User: How does a binder grip a site where small nonpolar side chains lie among charged and hydrogen-bonding ones? The target is a helix-turn-helix protein from Betaproteobacteria, possibly a single domain, and the design is a 92-residue minibinder.

Target: METEVNQPFTPLALETRSAIPTDAAAHHLNRKPQTLRAWACLENGAIRPIRINGRLAWPVAAIRALLNGDAQ

Starting design: MEKLLRELLKEIYRDVKGSDLTMKLKGGIVRVADLSVDNPDFLDFMYRNAIITFNDRYGGREMSEEDKEEAKRIFEEWFKSGKFKEILKEAQ

Advisor: It has to cover nonpolar surface without burying polar groups that lack partners. Every structure and binding outcome here is computed, not measured. Each candidate is compared with the working design, the best so far, and its replacements carry forward only if it improves on that.

User: Binder M23 in strand 1 touches target L42, I52 in helix 2 touches target A40 and C41, and loop residue R61 has no stable partner. Categorise M23I, I52F and R61D together: affinity-enhancing, affinity-reducing or affinity-neutral.

Advisor: Strongly affinity-reducing, by prediction. I23 keeps its contact, F52 also reaches target R51 and L56, and D61 grazes target N53. The ring may be too bulky there, but no single replacement can be blamed.

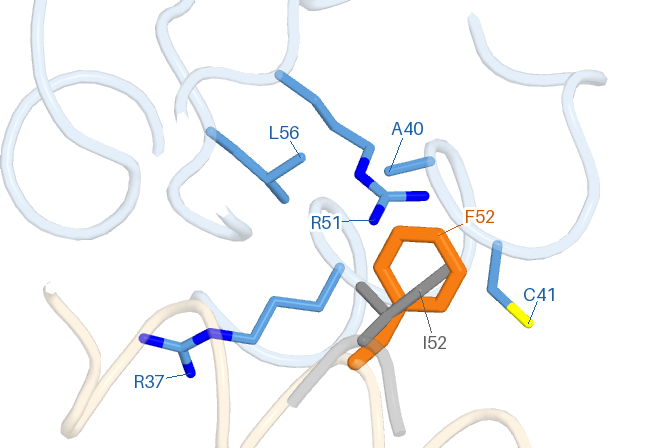
I52F beside target R37, A40, C41, R51 and L56, with the old side chain gray, the new one orange and target residues blue. Throughout, dashed lines are the polar contacts of just the one model drawn; the text counts only contacts that most of the models share.

User: Binder N49 in helix 2 rests on target C41. After N49L, how well does this binder bind?

Advisor: Better than before, the prediction says, so N49L enters the working design. Leucine spreads across target R37, A38 and C41. It probably suits these small residues and the arginine's hydrocarbon stem better than a polar amide does.

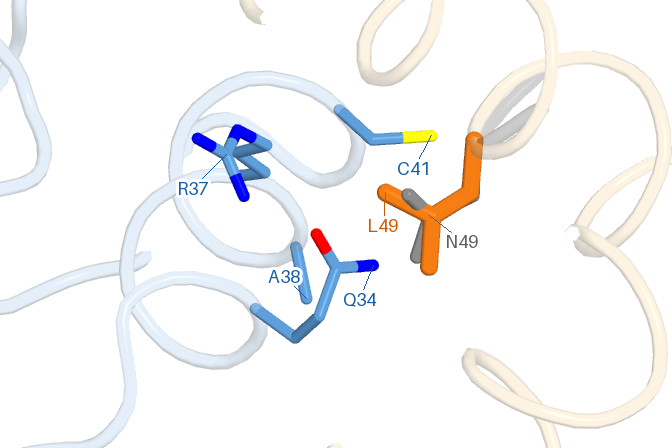
N49L beside target Q34, R37, A38 and C41.

User: Binder M23 lies against target L42. If we swap in M23R, does the binder hold on any differently?

Advisor: Yes, its predicted hold weakens. Arginine still meets target L42 but gains no salt bridge, so it may be placing an unpaired charge beside nonpolar surface.

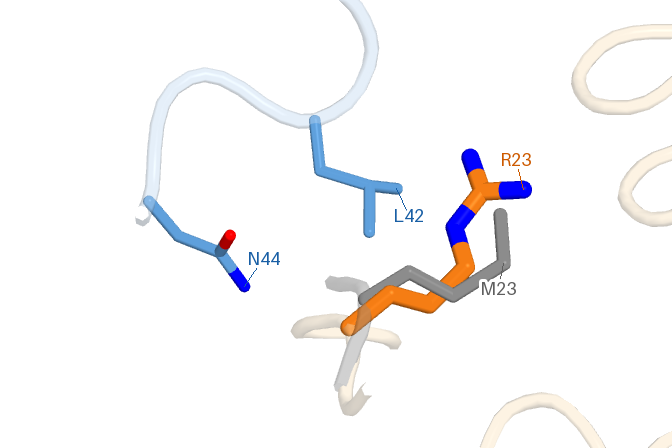
M23R beside target L42 and N44.

User: Binder R57 in helix 2 sits near another positive charge, target R37. Does R57Y enhance affinity over the working design?

Advisor: No, predicted affinity is comparable. Tyrosine only brushes target R37, and removing the charge brings no evident gain, so the repulsion may cost little.

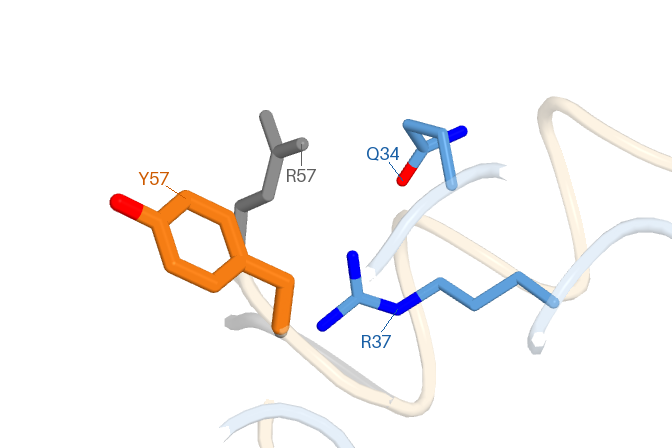
R57Y beside target Q34 and R37.

User: Binder L49 covers target R37, A38 and C41, and binder R57 neighbours that same arginine. Classify L49I with R57H as affinity-enhancing, affinity-reducing or neutral.

Advisor: Affinity-reducing, as modelled. I49 touches the same residues and H57 leans on target R37, but binder R48 loses its hydrogen bond to the target C41 backbone. Isoleucine's branching near the backbone may shift the helix, though either replacement could be responsible.

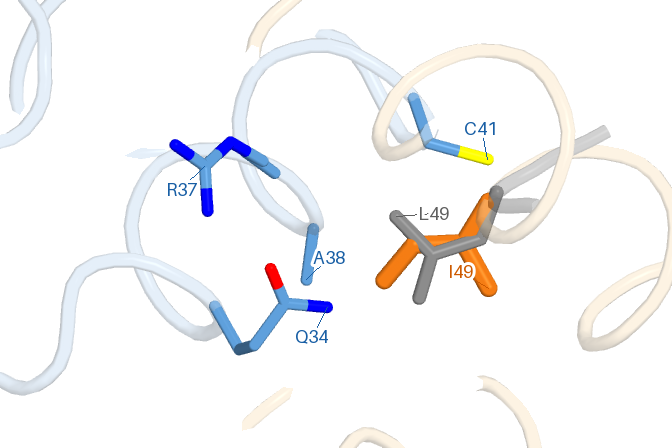
L49I beside target Q34, R37, A38 and C41.

User: Binder R61 now skims target N53. Before I put R61Q on the order sheet, does it hurt binding?

Advisor: No, it is predicted to be essentially neutral. Q61 forms a backbone-to-backbone hydrogen bond with target N53, which apparently adds little from this loop.

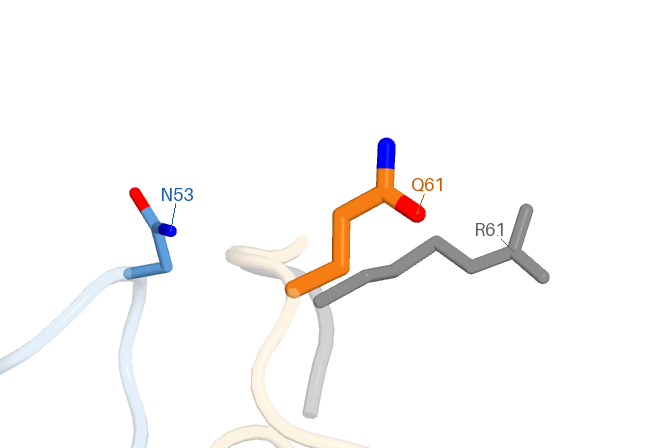
R61Q beside target N53.

User: Binder D15 in helix 1 forms a salt bridge with target K32 and touches target Q34, while L49 covers target R37, A38 and C41. How would you categorise D15F with L49Y?

Advisor: Affinity-enhancing in the prediction, and both join the working design. F15 lies across target K32, Q34 and T35. Y49 keeps leucine's contacts and hydrogen-bonds to the backbone and side chain of target Q34, which binder R57 also engages. These gains seem to outweigh the losses, including the salt bridges to target K32 and R31, but the credit cannot be divided.

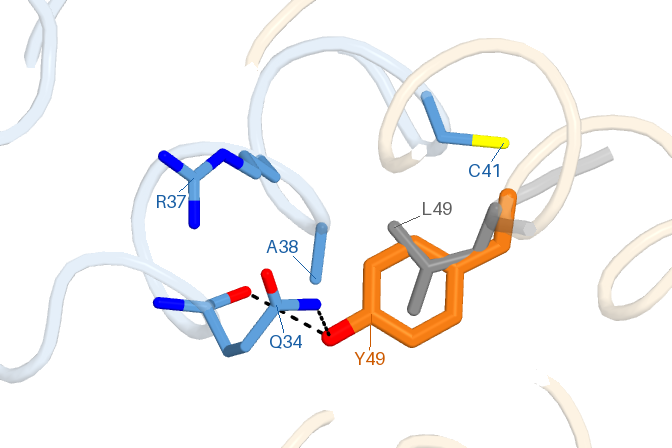
L49Y beside target Q34, R37, A38 and C41.

User: Binder F15 spans target K32, Q34 and T35. After F15K, how well does it bind?

Advisor: Probably less well, going by the prediction. Lysine touches target Q34 and hydrogen-bonds to target T35, but leaves target K32. Losing the broad ring and adding positive charge near a lysine could both contribute.

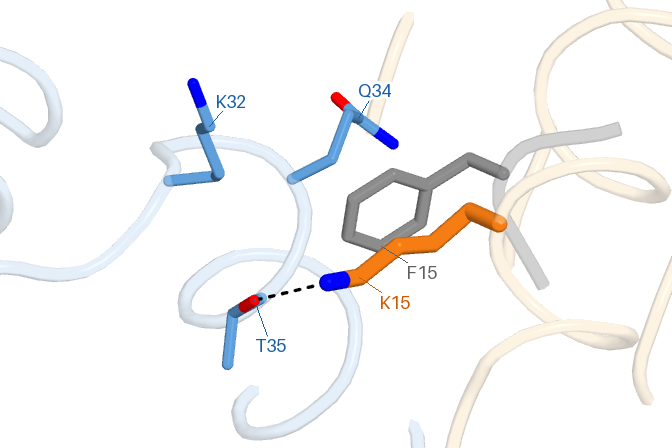
F15K beside target K32, Q34 and T35.

User: In binder helix 2, Y47 has no lasting contact, Y49 bonds to target Q34, and I52 touches target A40, C41 and R51. With Y47F, Y49L and I52V, does the hold change?

Advisor: Not really; the modelled hold is about the same. F47 stays clear, L49 keeps the packing without the hydrogen bonds, and V52 meets target C41 and L56. The tyrosine's bonds may be dispensable, unless the other replacements compensate.

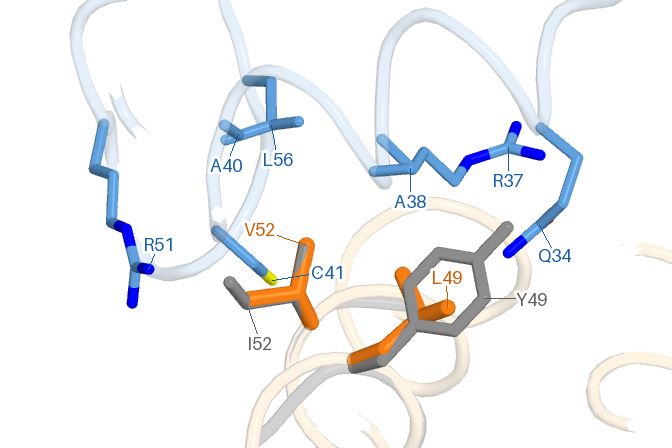
Y49L and I52V beside target Q34, R37, A38, A40, C41, R51 and L56.

User: Binder M23 now only grazes target L42 and N44, and R61 brushes target R55. Does M23R with R61Q enhance affinity?

Advisor: No, computed affinity is diminished. R23 rests on target L42 without a charge partner, and Q61 has no consistent contact. The unpaired charge is a possible cause, but it is not isolated here.

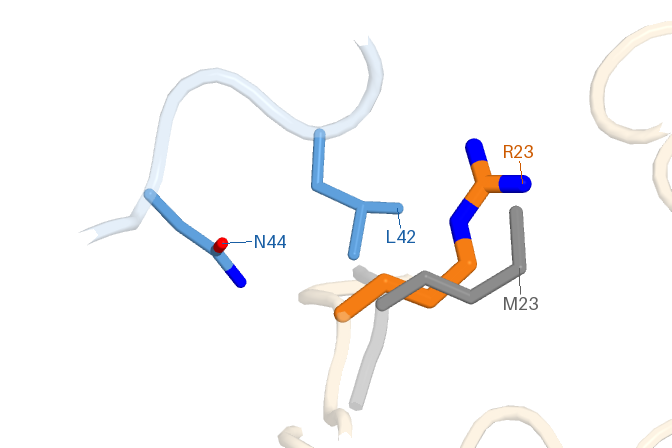
M23R beside target L42 and N44.

User: Binder T53 in helix 2 hydrogen-bonds to target Q34 and lies against target R37. Classify T53E as enhancing, reducing or neutral.

Advisor: It is predicted to reduce affinity. Glutamate gains a salt bridge with target R37, but the side chain of target Q34 loses its hydrogen bonds to binder positions 49, 53 and 57. That network is probably worth more than the new charge pair.

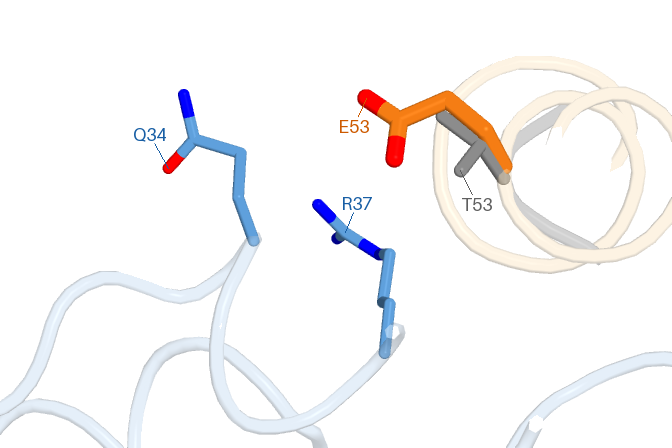
T53E beside target Q34 and R37.

User: Binder T22 in strand 1 hydrogen-bonds through its backbone to target N44. Before I order T22R, does it hurt binding?

Advisor: No, the expected effect is essentially neutral. Arginine keeps the bond, presumably because a backbone contact tolerates different side chains.

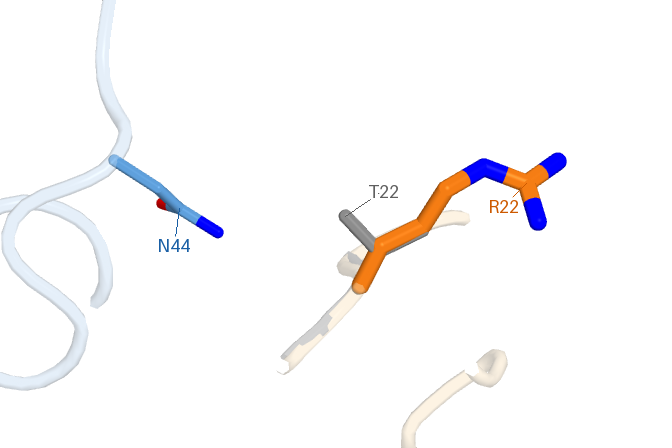
T22R beside target N44.

User: Binder M23 still skims target L42 and N44. Categorise M23R alone in the current working design.

Advisor: Affinity-neutral, by prediction. R23 again leans on target L42. Its contacts do not explain why it is tolerated here yet unfavorable in the earlier design.

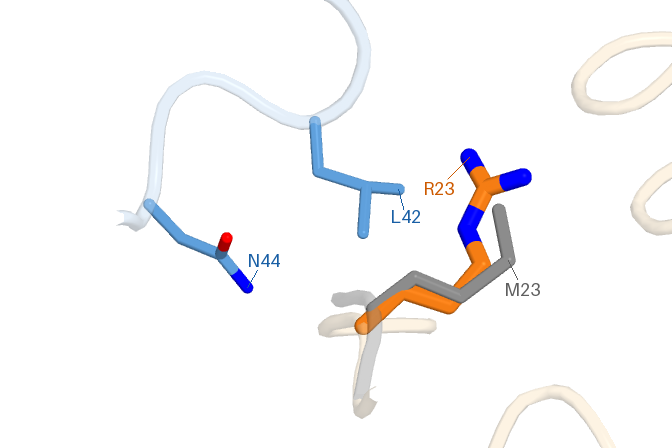
M23R beside target L42 and N44.

User: Binder I12 in helix 1 grazes target Q34, loop residue L21 touches target A38, and F45 in helix 2 covers target C41 and L42. After I12Y, L21F and F45P, how well does it bind?

Advisor: Far less well, as modelled. Y12 has no stable contact, F21 reaches target T35, A38, W39 and L42, and P45 hardly meets its former partners. Binder Y49 also loses its bonds to target Q34. Proline is a plausible culprit, since it removes an aromatic ring and can distort a helix, but the three effects are not separated.

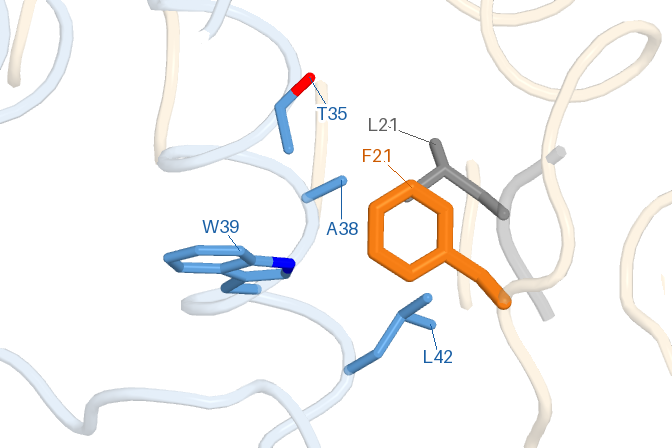
L21F beside target T35, A38, W39 and L42.

User: Binder M23 brushes target L42 and N44, I52 touches target A40, C41 and R51, and loop residue E62 has no regular partner. If we swap in M23R, I52V and E62D, does the binder hold on differently?

Advisor: Yes, it is predicted to hold on better, and all three enter the working design. R23 touches target L42 and now forms a salt bridge with target E43, while binder T22 regains a hydrogen bond to target N44. V52 meets target C41 and L56, and D62 stays unengaged. The salt bridge, absent from the other M23R candidates, may help, but the gain belongs to the combination.

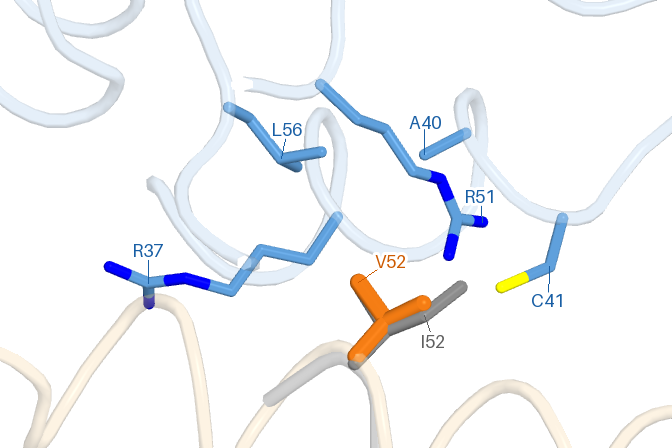
I52V beside target R37, A40, C41, R51 and L56.

User: Binder K24 in strand 1 lightly touches target E43 and N44, and T53 engages target Q34 and R37. Does K24H with T53E enhance affinity?

Advisor: No, predicted affinity is diminished. H24 rests on target N44 and E53 pairs with target R37, but the side chain of target Q34 again loses its hydrogen bonds, and binder R23 loses its salt bridge. The resemblance to T53E alone suggests that glutamate is at least partly responsible.

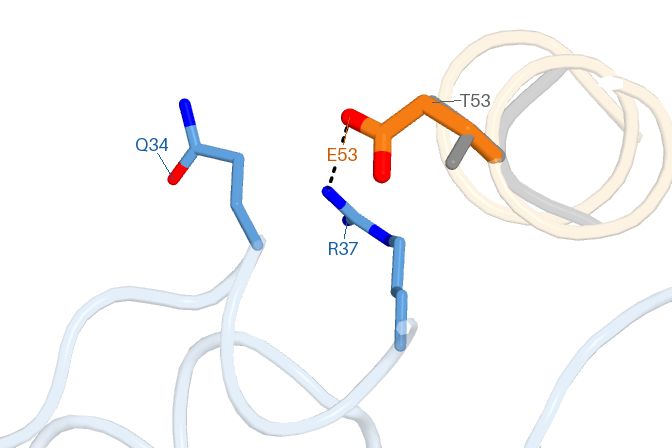
T53E beside target Q34 and R37.

User: Which design is best overall?

Advisor: The one carrying D15F, M23R, N49Y, I52V and E62D. It is predicted to bind far better than the start, with a confidently modelled interface.

Final design: MEKLLRELLKEIYRFVKGSDLTRKLKGGIVRVADLSVDNPDFLDFMYRYAIVTFNDRYGGRDMSEEDKEEAKRIFEEWFKSGKFKEILKEAQ

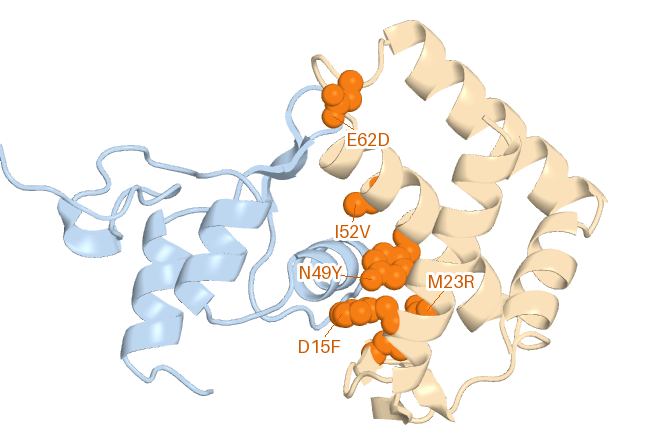
The whole final complex, with the target pale blue, the binder pale orange and side chains that differ from the start as orange spheres.

User: What does this target want from a binder?

Advisor: The predictions favor covering the target surface from K32 to L42 while keeping target Q34 hydrogen-bonded. On the binder, that means leucine or tyrosine at 49, phenylalanine over lysine at 15, and a small hydrogen-bonding threonine at 53. Isoleucine or valine fits at 52, and arginine at 23 is favored only in a combination where it reaches target E43.

Binder F45 and R48 engage target C41, and binder D56 pairs with target R37 and hydrogen-bonds to target T22, though no candidate isolates their contributions. Binder positions 22, 57 and 61 each tolerate the single replacement tried.

The predictions disfavor glutamate at 53 despite its salt bridge. Less certainly, because each comes with other replacements, they also argue against proline at 45, isoleucine at 49 and phenylalanine at 52.